# Single replacements in a minibinder against a GntR family regulator

The starting design was a helical minibinder of 94 residues, modelled with its first and third helices against the N-terminal region of a GntR family transcriptional regulator.

Target sequence: MIEYRIDRRNGVATYLQIVQQTKQALRLGLLEPGDKLPTAREVVEATAVNANTVLKAYRELEREGLAEGRRGMGTFIRGTLGRGSADSALRAELTAWADRAHAEGLDRDDMTALFTSVTEERFATNSANNNGNNNGTDRPDRGDEER

Starting design: SEKERRLAEGIAQAIFLFGFVLNRLREKAEAYGLSEAQLQEVLAEATRDFARWLAAKIARGEITQEEIEDFIRGSLRRGVRALREYLAAKLAAQ

Predicted starting complex, target first:
């Protein structure tokens, strides 16, 4: 279960420190979808922050799509593809890629084929030593830096 | 000095996050039903890797946020892989 470290003298609002540390743990893989966050009582006991501050932090995580309340069970981490979640940076990168590809003359089918080829290559190299690299899913005609 | 203060802050953050790595590995080992000896072997190797990495950063006199996060992510991934290898061996013996 995540533990929070609160510094009352660093100029950052206490609830925001809880939010920031939760997001860092998600980014690093230390928290995973389905993990339970500590109760407000547990956080108060560990950090001496006000319970309302903890609840404010958890409401902010819920608003960002990173957490959800489950009736009678507490607050849990949602999937990484939640609304306004930690995957916003990856969405921005993918958007920038799509804009550049469009500017370079690729249409929708071209972009889909390129994305599929790249992802298939990544999973082919992730197939531990079975039949070598991907059998024929590699398409050289679309041309990227990997070929 | 300012350089010494930044280094001290980086060390403190690295130690805090590495503590979280150890806690996460312990939780996974318990969920996998591994022995205390198997868990302690994984934790000991992770701790040796952390100590070696941290000593190198201290000797350089500088540690960046990116370096801390890269090490933590890698340490967690390697530790979980080691635990999963023990789980696979346990299941094969059943």
């Amino acid at each position: 279960m995540i533990e929070y470290r609160i510094d009352r003298r660093n100029g950052v609002a206490t609830y925001l420190q809880i939010v920031q540390q939760t997001k860092q743990a998600l980014r690093l893989g230390l928290l995973e979808p389905g993990d339970k966050l500590p109760t407000a009582r547990e956080v108060v006991e560990a950090t001496a922050v006000n319970a309302n501050t903890v609840l404010k932090a958890y409401r902010e995580l819920e608003r960002e799509g990173l957490a959800e309340g489950r009736r009678g069970m507490g607050t849990f981490i949602r999937g990484t593809l939640g609304r306004g979640s930690a995957d916003s940076a990856l969405r921005a990168e993918l958007t920038a890629w799509a804009d550049r590809a469009h500017a370079e003359g690729l249409d929708r089918d071209d972009m889909t084929a390129l994305f599929t080829s790249v992802t298939e290559e990544r999973f082919a190299t992730n197939s531990a030593n079975n039949n070598g690299n991907n059998n024929g899913t590699d398409r050289p005609d679309r041309g990227d830096e990997e070929r | 000095s300012e350089k010494e203060r930044r280094l001290a802050e980086g060390i403190a953050q690295a130690i805090f996050l590495f503590g979280f790595v150890l806690n996460r590995l312990r939780e996974k080992a318990e969920a996998y039903g591994l022995s205390e000896a198997q868990l302690q072997e994984v934790l000991a190797e992770a701790t040796r890797d952390f100590a070696r990495w941290l000593a190198a950063k201290i000797a350089r006199g500088e540690i960046t946020q990116e370096e801390i996060e890269d090490f933590i992510r890698g340490s967690l991934r390697r530790g979980v892989r080691a635990l999963r290898e023990y789980l696979a061996a346990k299941l094969a013996a059943q």

On binder helix 1, Phe16 lay against target Arg5, and Phe20 covered target Met1, Ile2 and Leu30. Binder Arg24 and Lys28 formed salt bridges with target Glu32, and Arg24 also reached Asp35. On helix 3, Glu69 engaged target Gln24, Arg27 and Leu28, while Arg73 and Leu76 rested along the target's Leu28–Leu30 stretch.

All structures and effects described here were computed, and none was measured. Each candidate was compared with the reference, the best design up to that point.

## I72L

If I72L were made, binding would probably be severely compromised. Ile72, on binder helix 3, had only grazed target Leu28 and Leu30, yet with leucine the binder could not be placed reliably. Side-chain branching may matter here, but such light contacts did not explain so large a loss.

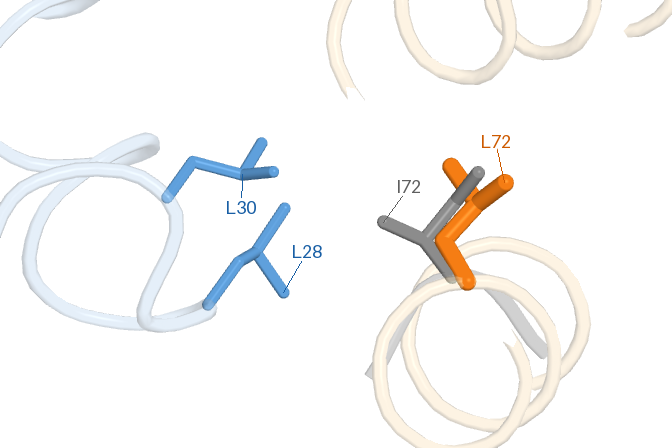
I72L, laid onto the earlier pose, near target Leu28 and Leu30, with the old side chain gray, the new one orange and target residues blue. Each close-up shows one of several predicted models, with close polar atoms joined by dashes; the text follows the consensus of the predictions, so the two can differ.

## R24Y

Given R24Y, the model expected greatly diminished binding. Binder Arg24 had paired with target Glu32 and Asp35, and the tyrosine candidate had no dependable docking arrangement. A neutral ring cannot form those salt bridges, so this acidic loop probably needed a positive partner.

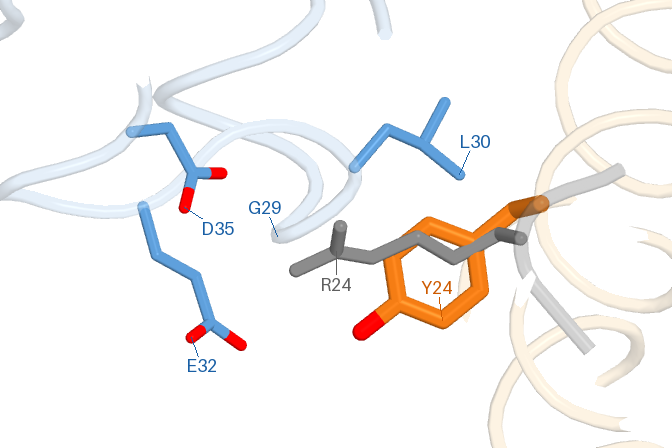
R24Y beside target Gly29, Leu30, Glu32 and Asp35.

## E69R

With E69R introduced, predicted affinity fell sharply. Binder Glu69 had made a hydrogen bond to target Gln24, a salt bridge with Arg27 and contact with Leu28. Arginine left the placement uncertain, plausibly because reversing the charge turned attraction to Arg27 into repulsion. The starting design remained the reference.

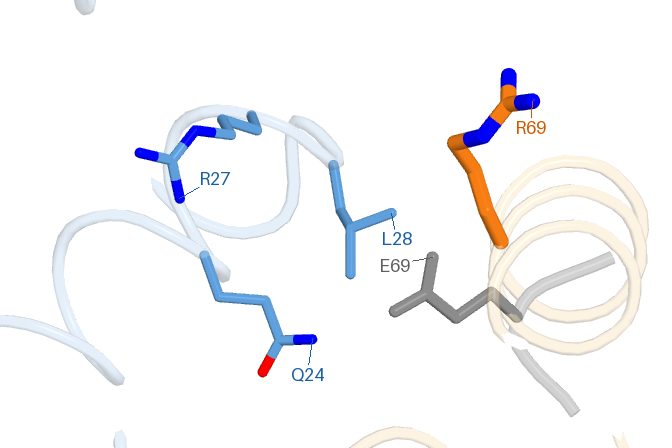
E69R beside target Gln24, Arg27 and Leu28.

## F20N

F20N made the binder stick to the target much more tightly in the model. Binder Phe20 had offered only nonpolar contact to target Met1, Ile2 and Leu30. Asn20 kept the Leu30 contact and formed a hydrogen bond to the backbone of target Glu3. The binder also moved, bringing its Val21 against Leu30 and its Asn23 into a hydrogen bond with Glu3.

A small amide probably suited the target's available backbone groups better than a ring did, and may have let neighboring residues settle closer. F20N was carried forward in the new reference.

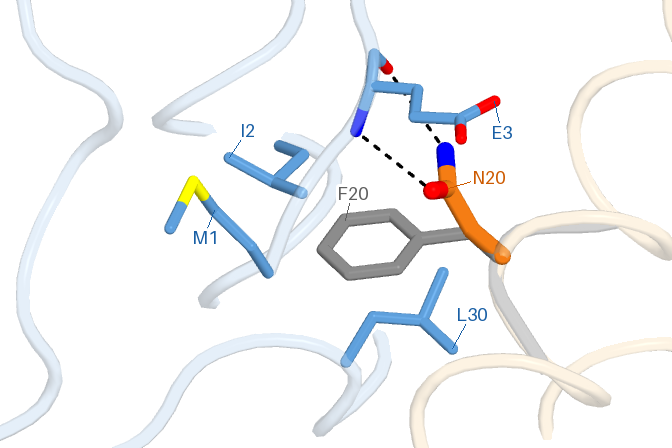
F20N, with the old binder laid onto the new pose, near target Met1, Ile2, Glu3 and Leu30.

## N20W

Variant N20W was predicted to lower affinity. Binder Trp20 retained the bond to the Glu3 backbone and spread across target Ile2, Glu3, Gln21, Ala25 and Leu30. However, the pose changed, and binder Glu9, Val21 and Asn23 lost their links to target Arg5, Leu30 and Glu3, respectively. As with phenylalanine, aromatic bulk appeared to interfere with the fit of the surrounding helix.

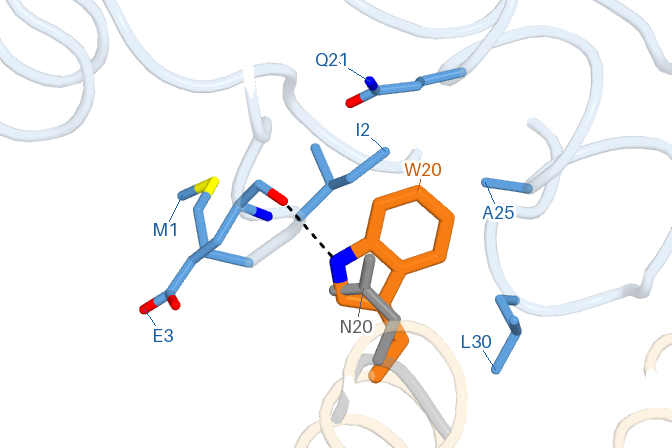
N20W among target Met1, Ile2, Glu3, Gln21, Ala25 and Leu30.

## Q13R

Were Q13R made, binding would probably be weakened. Gln13, on binder helix 1, had brushed target Arg5 and Gln24, whereas Arg13 found no lasting partner. The binder repositioned, and its Glu9 lost the salt bridge with Arg5. An added positive charge near that target arginine may have been unfavorable.

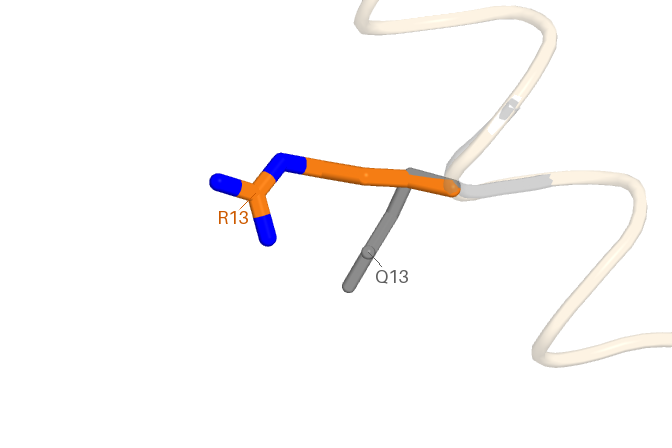
Q13R, with the old binder laid onto the new pose and no target residue close enough to be drawn.

## N20Q

Given N20Q, the model expected essentially unaltered binding. Like asparagine, binder Gln20 bonded to the target's Glu3 backbone and lay against Leu30. The pose adjusted, and binder Glu9 and Val21 parted from target Arg5 and Leu30 without evident cost. Either amide therefore seemed to serve, and the reference kept Asn20.

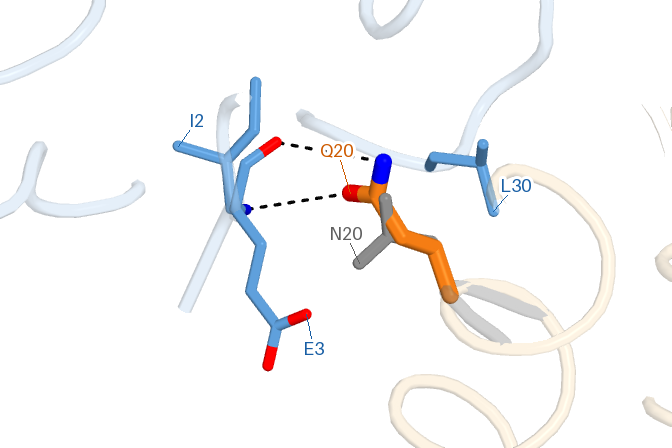
N20Q, with the old binder laid onto the new pose, near target Ile2, Glu3 and Leu30.

## L43K

With L43K introduced, computed affinity held roughly steady. Position 43 lay on binder helix 2, and neither side chain engaged the target consistently. The pose moved and binder Asn23 lost its hydrogen bond to target Glu3, suggesting that this bond was dispensable on its own.

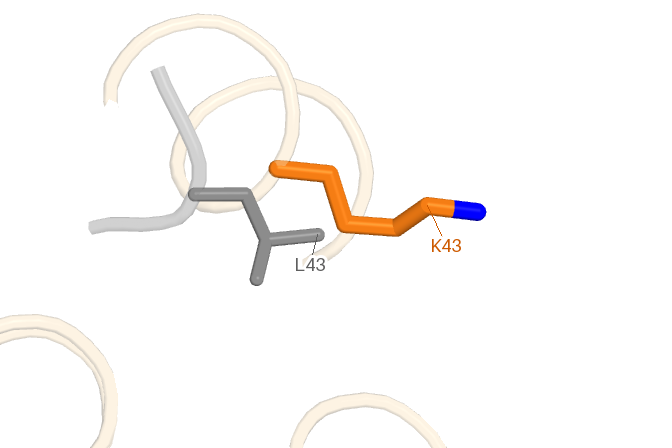
L43K, with no target residue close enough to be drawn.

## R81N

R81N left the binder sticking about as tightly as before in the prediction. Arg81, on binder helix 3, had only a glancing contact with Asp141 near the target's C-terminus, and Asn81 had no persistent one. Despite some movement of the binder, that peripheral contact appeared to contribute little.

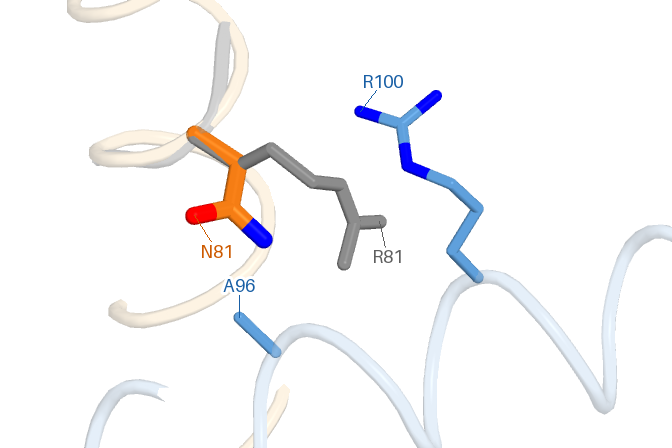
R81N, with the old binder laid onto the new pose, near target Ala96 and Arg100.

## F16H

Variant F16H was predicted to enhance affinity. In the reference, binder Phe16 lay against target Glu3, Tyr4, Arg5 and Gln21. His16 gave up Gln21 but kept the others and added a hydrogen bond to the Glu3 backbone. Histidine combines a flat ring with polar nitrogens, which probably let it both cover this loop and satisfy a backbone group. F16H joined F20N in the reference.

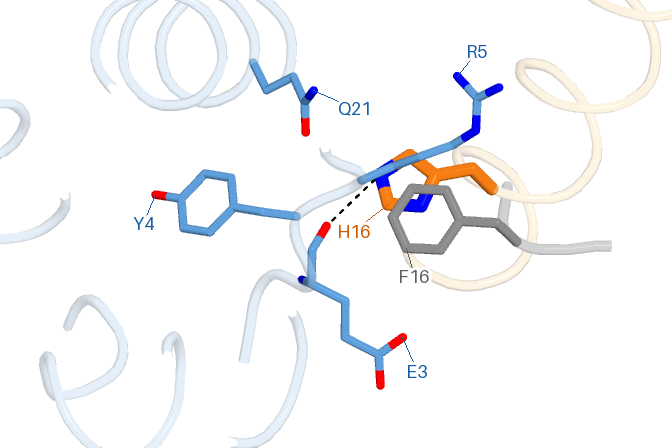
F16H beside target Glu3, Tyr4, Arg5 and Gln21.

## E4A

If E4A were made, binding would probably be almost untouched. Position 4, near the start of binder helix 1, had no regular target contact as either glutamate or alanine, so removing its charge took nothing obvious from the interface.

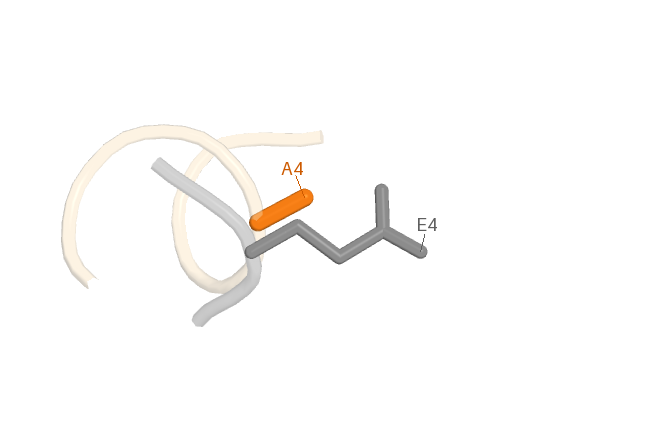
E4A, with no target residue close enough to be drawn.

## A12P

Given A12P, the model expected little change in binding. Alanine and proline at this position in binder helix 1 both skimmed target Arg5. Binder Glu9 lost its salt bridge with Arg5 but also moved away from the like-charged target Asp7, and these effects may have offset each other. Proline commonly distorts helices, so this result was no assurance of stable folding.

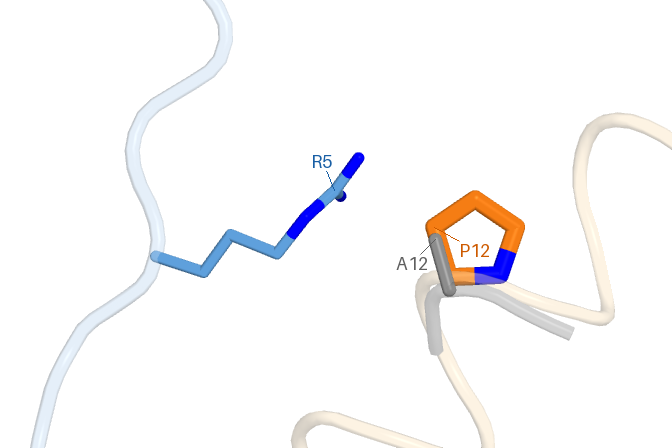
A12P beside target Arg5.

## L17Q

With L17Q introduced, predicted affinity dropped steeply. Binder Leu17 had nestled against target Gln24 and Leu28. Gln17 formed a hydrogen bond to Gln24 but lost Leu28, and binder Val21 came away from target Leu30. The new bond apparently could not compensate for lost hydrophobic packing. Unlike position 20, this site seemed to need a nonpolar side chain.

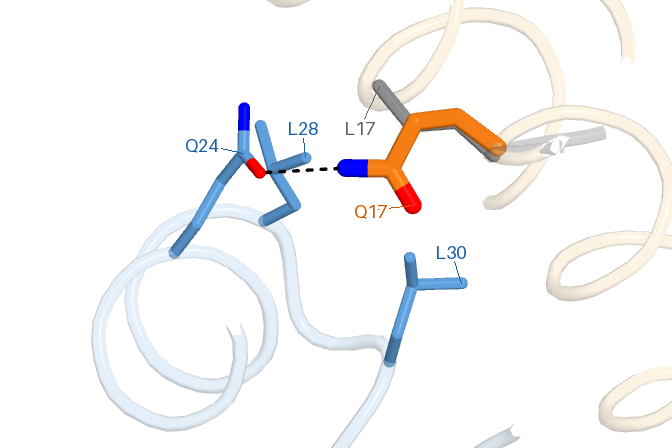
L17Q beside target Gln24, Leu28 and Leu30.

## E9L

E9L left the modelled binder holding the target much as before. Binder Glu9 had formed a salt bridge with target Arg5 while sitting close to the negative Asp7. Leu9 merely brushed Asp7, and binder His16 lost its packing against target Glu3. Removing an attraction and a repulsion together plausibly had little net effect.

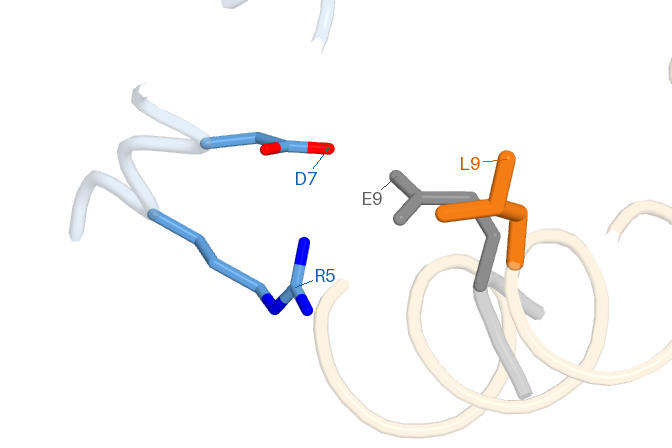
E9L beside target Arg5 and Asp7.

## L76K

Variant L76K was predicted to roughly preserve affinity. Binder Leu76 had rested against target Gly29 and Leu30. Lys76 kept those contacts, presumably through its aliphatic stem, and added a hydrogen bond to the Gly29 backbone and a salt bridge with Glu32. The binder shifted, however, and its Asn20 lost contact with target Leu30, which may have cancelled the gains. The reference kept Leu76.

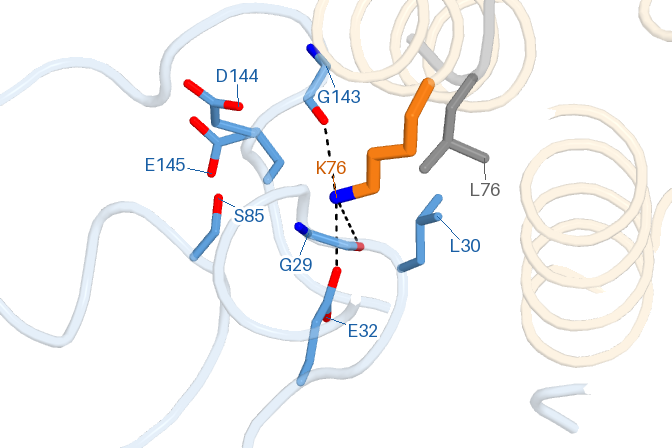
L76K with target Gly29, Leu30, Glu32, Ser85, Gly143, Asp144 and Glu145.

## The final design

The best design was F16H+F20N. It had a confidently modelled interface and was predicted to bind far better than the starting design.

Final sequence: SEKERRLAEGIAQAIHLFGNVLNRLREKAEAYGLSEAQLQEVLAEATRDFARWLAAKIARGEITQEEIEDFIRGSLRRGVRALREYLAAKLAAQ

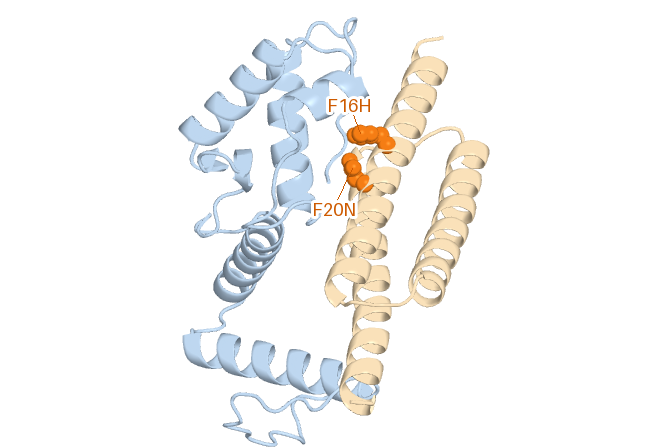
The whole final complex, with the target pale blue, the binder pale orange and the F16H+F20N side chains as orange spheres.

## What the target wants from a binder

The predictions favored polar side chains facing the target's N-terminal loop, with histidine at binder position 16 and asparagine or glutamine at 20, each bonding to the Glu3 backbone. Beside target Leu28 they favored nonpolar residues, namely binder Leu17 and Ile72, where even leucine was a poor substitute for the latter. Binder position 76 accepted leucine or lysine against target Gly29 and Leu30.

Complementary charges flanked this hydrophobic patch. The favored arrangement kept binder Arg24 against target Glu32 and Asp35, and binder Glu69 against target Arg27 and Gln24. Binder positions 4, 9, 12, 43 and 81 tolerated the replacements tried.

The predictions argued against large aromatics at binder position 20, glutamine at 17, arginine at 13, and loss of the charge pairing at 24 or 69. Added hydrogen bonds did not reliably improve computed binding, and appeared to help only when the neighboring hydrophobic contacts survived.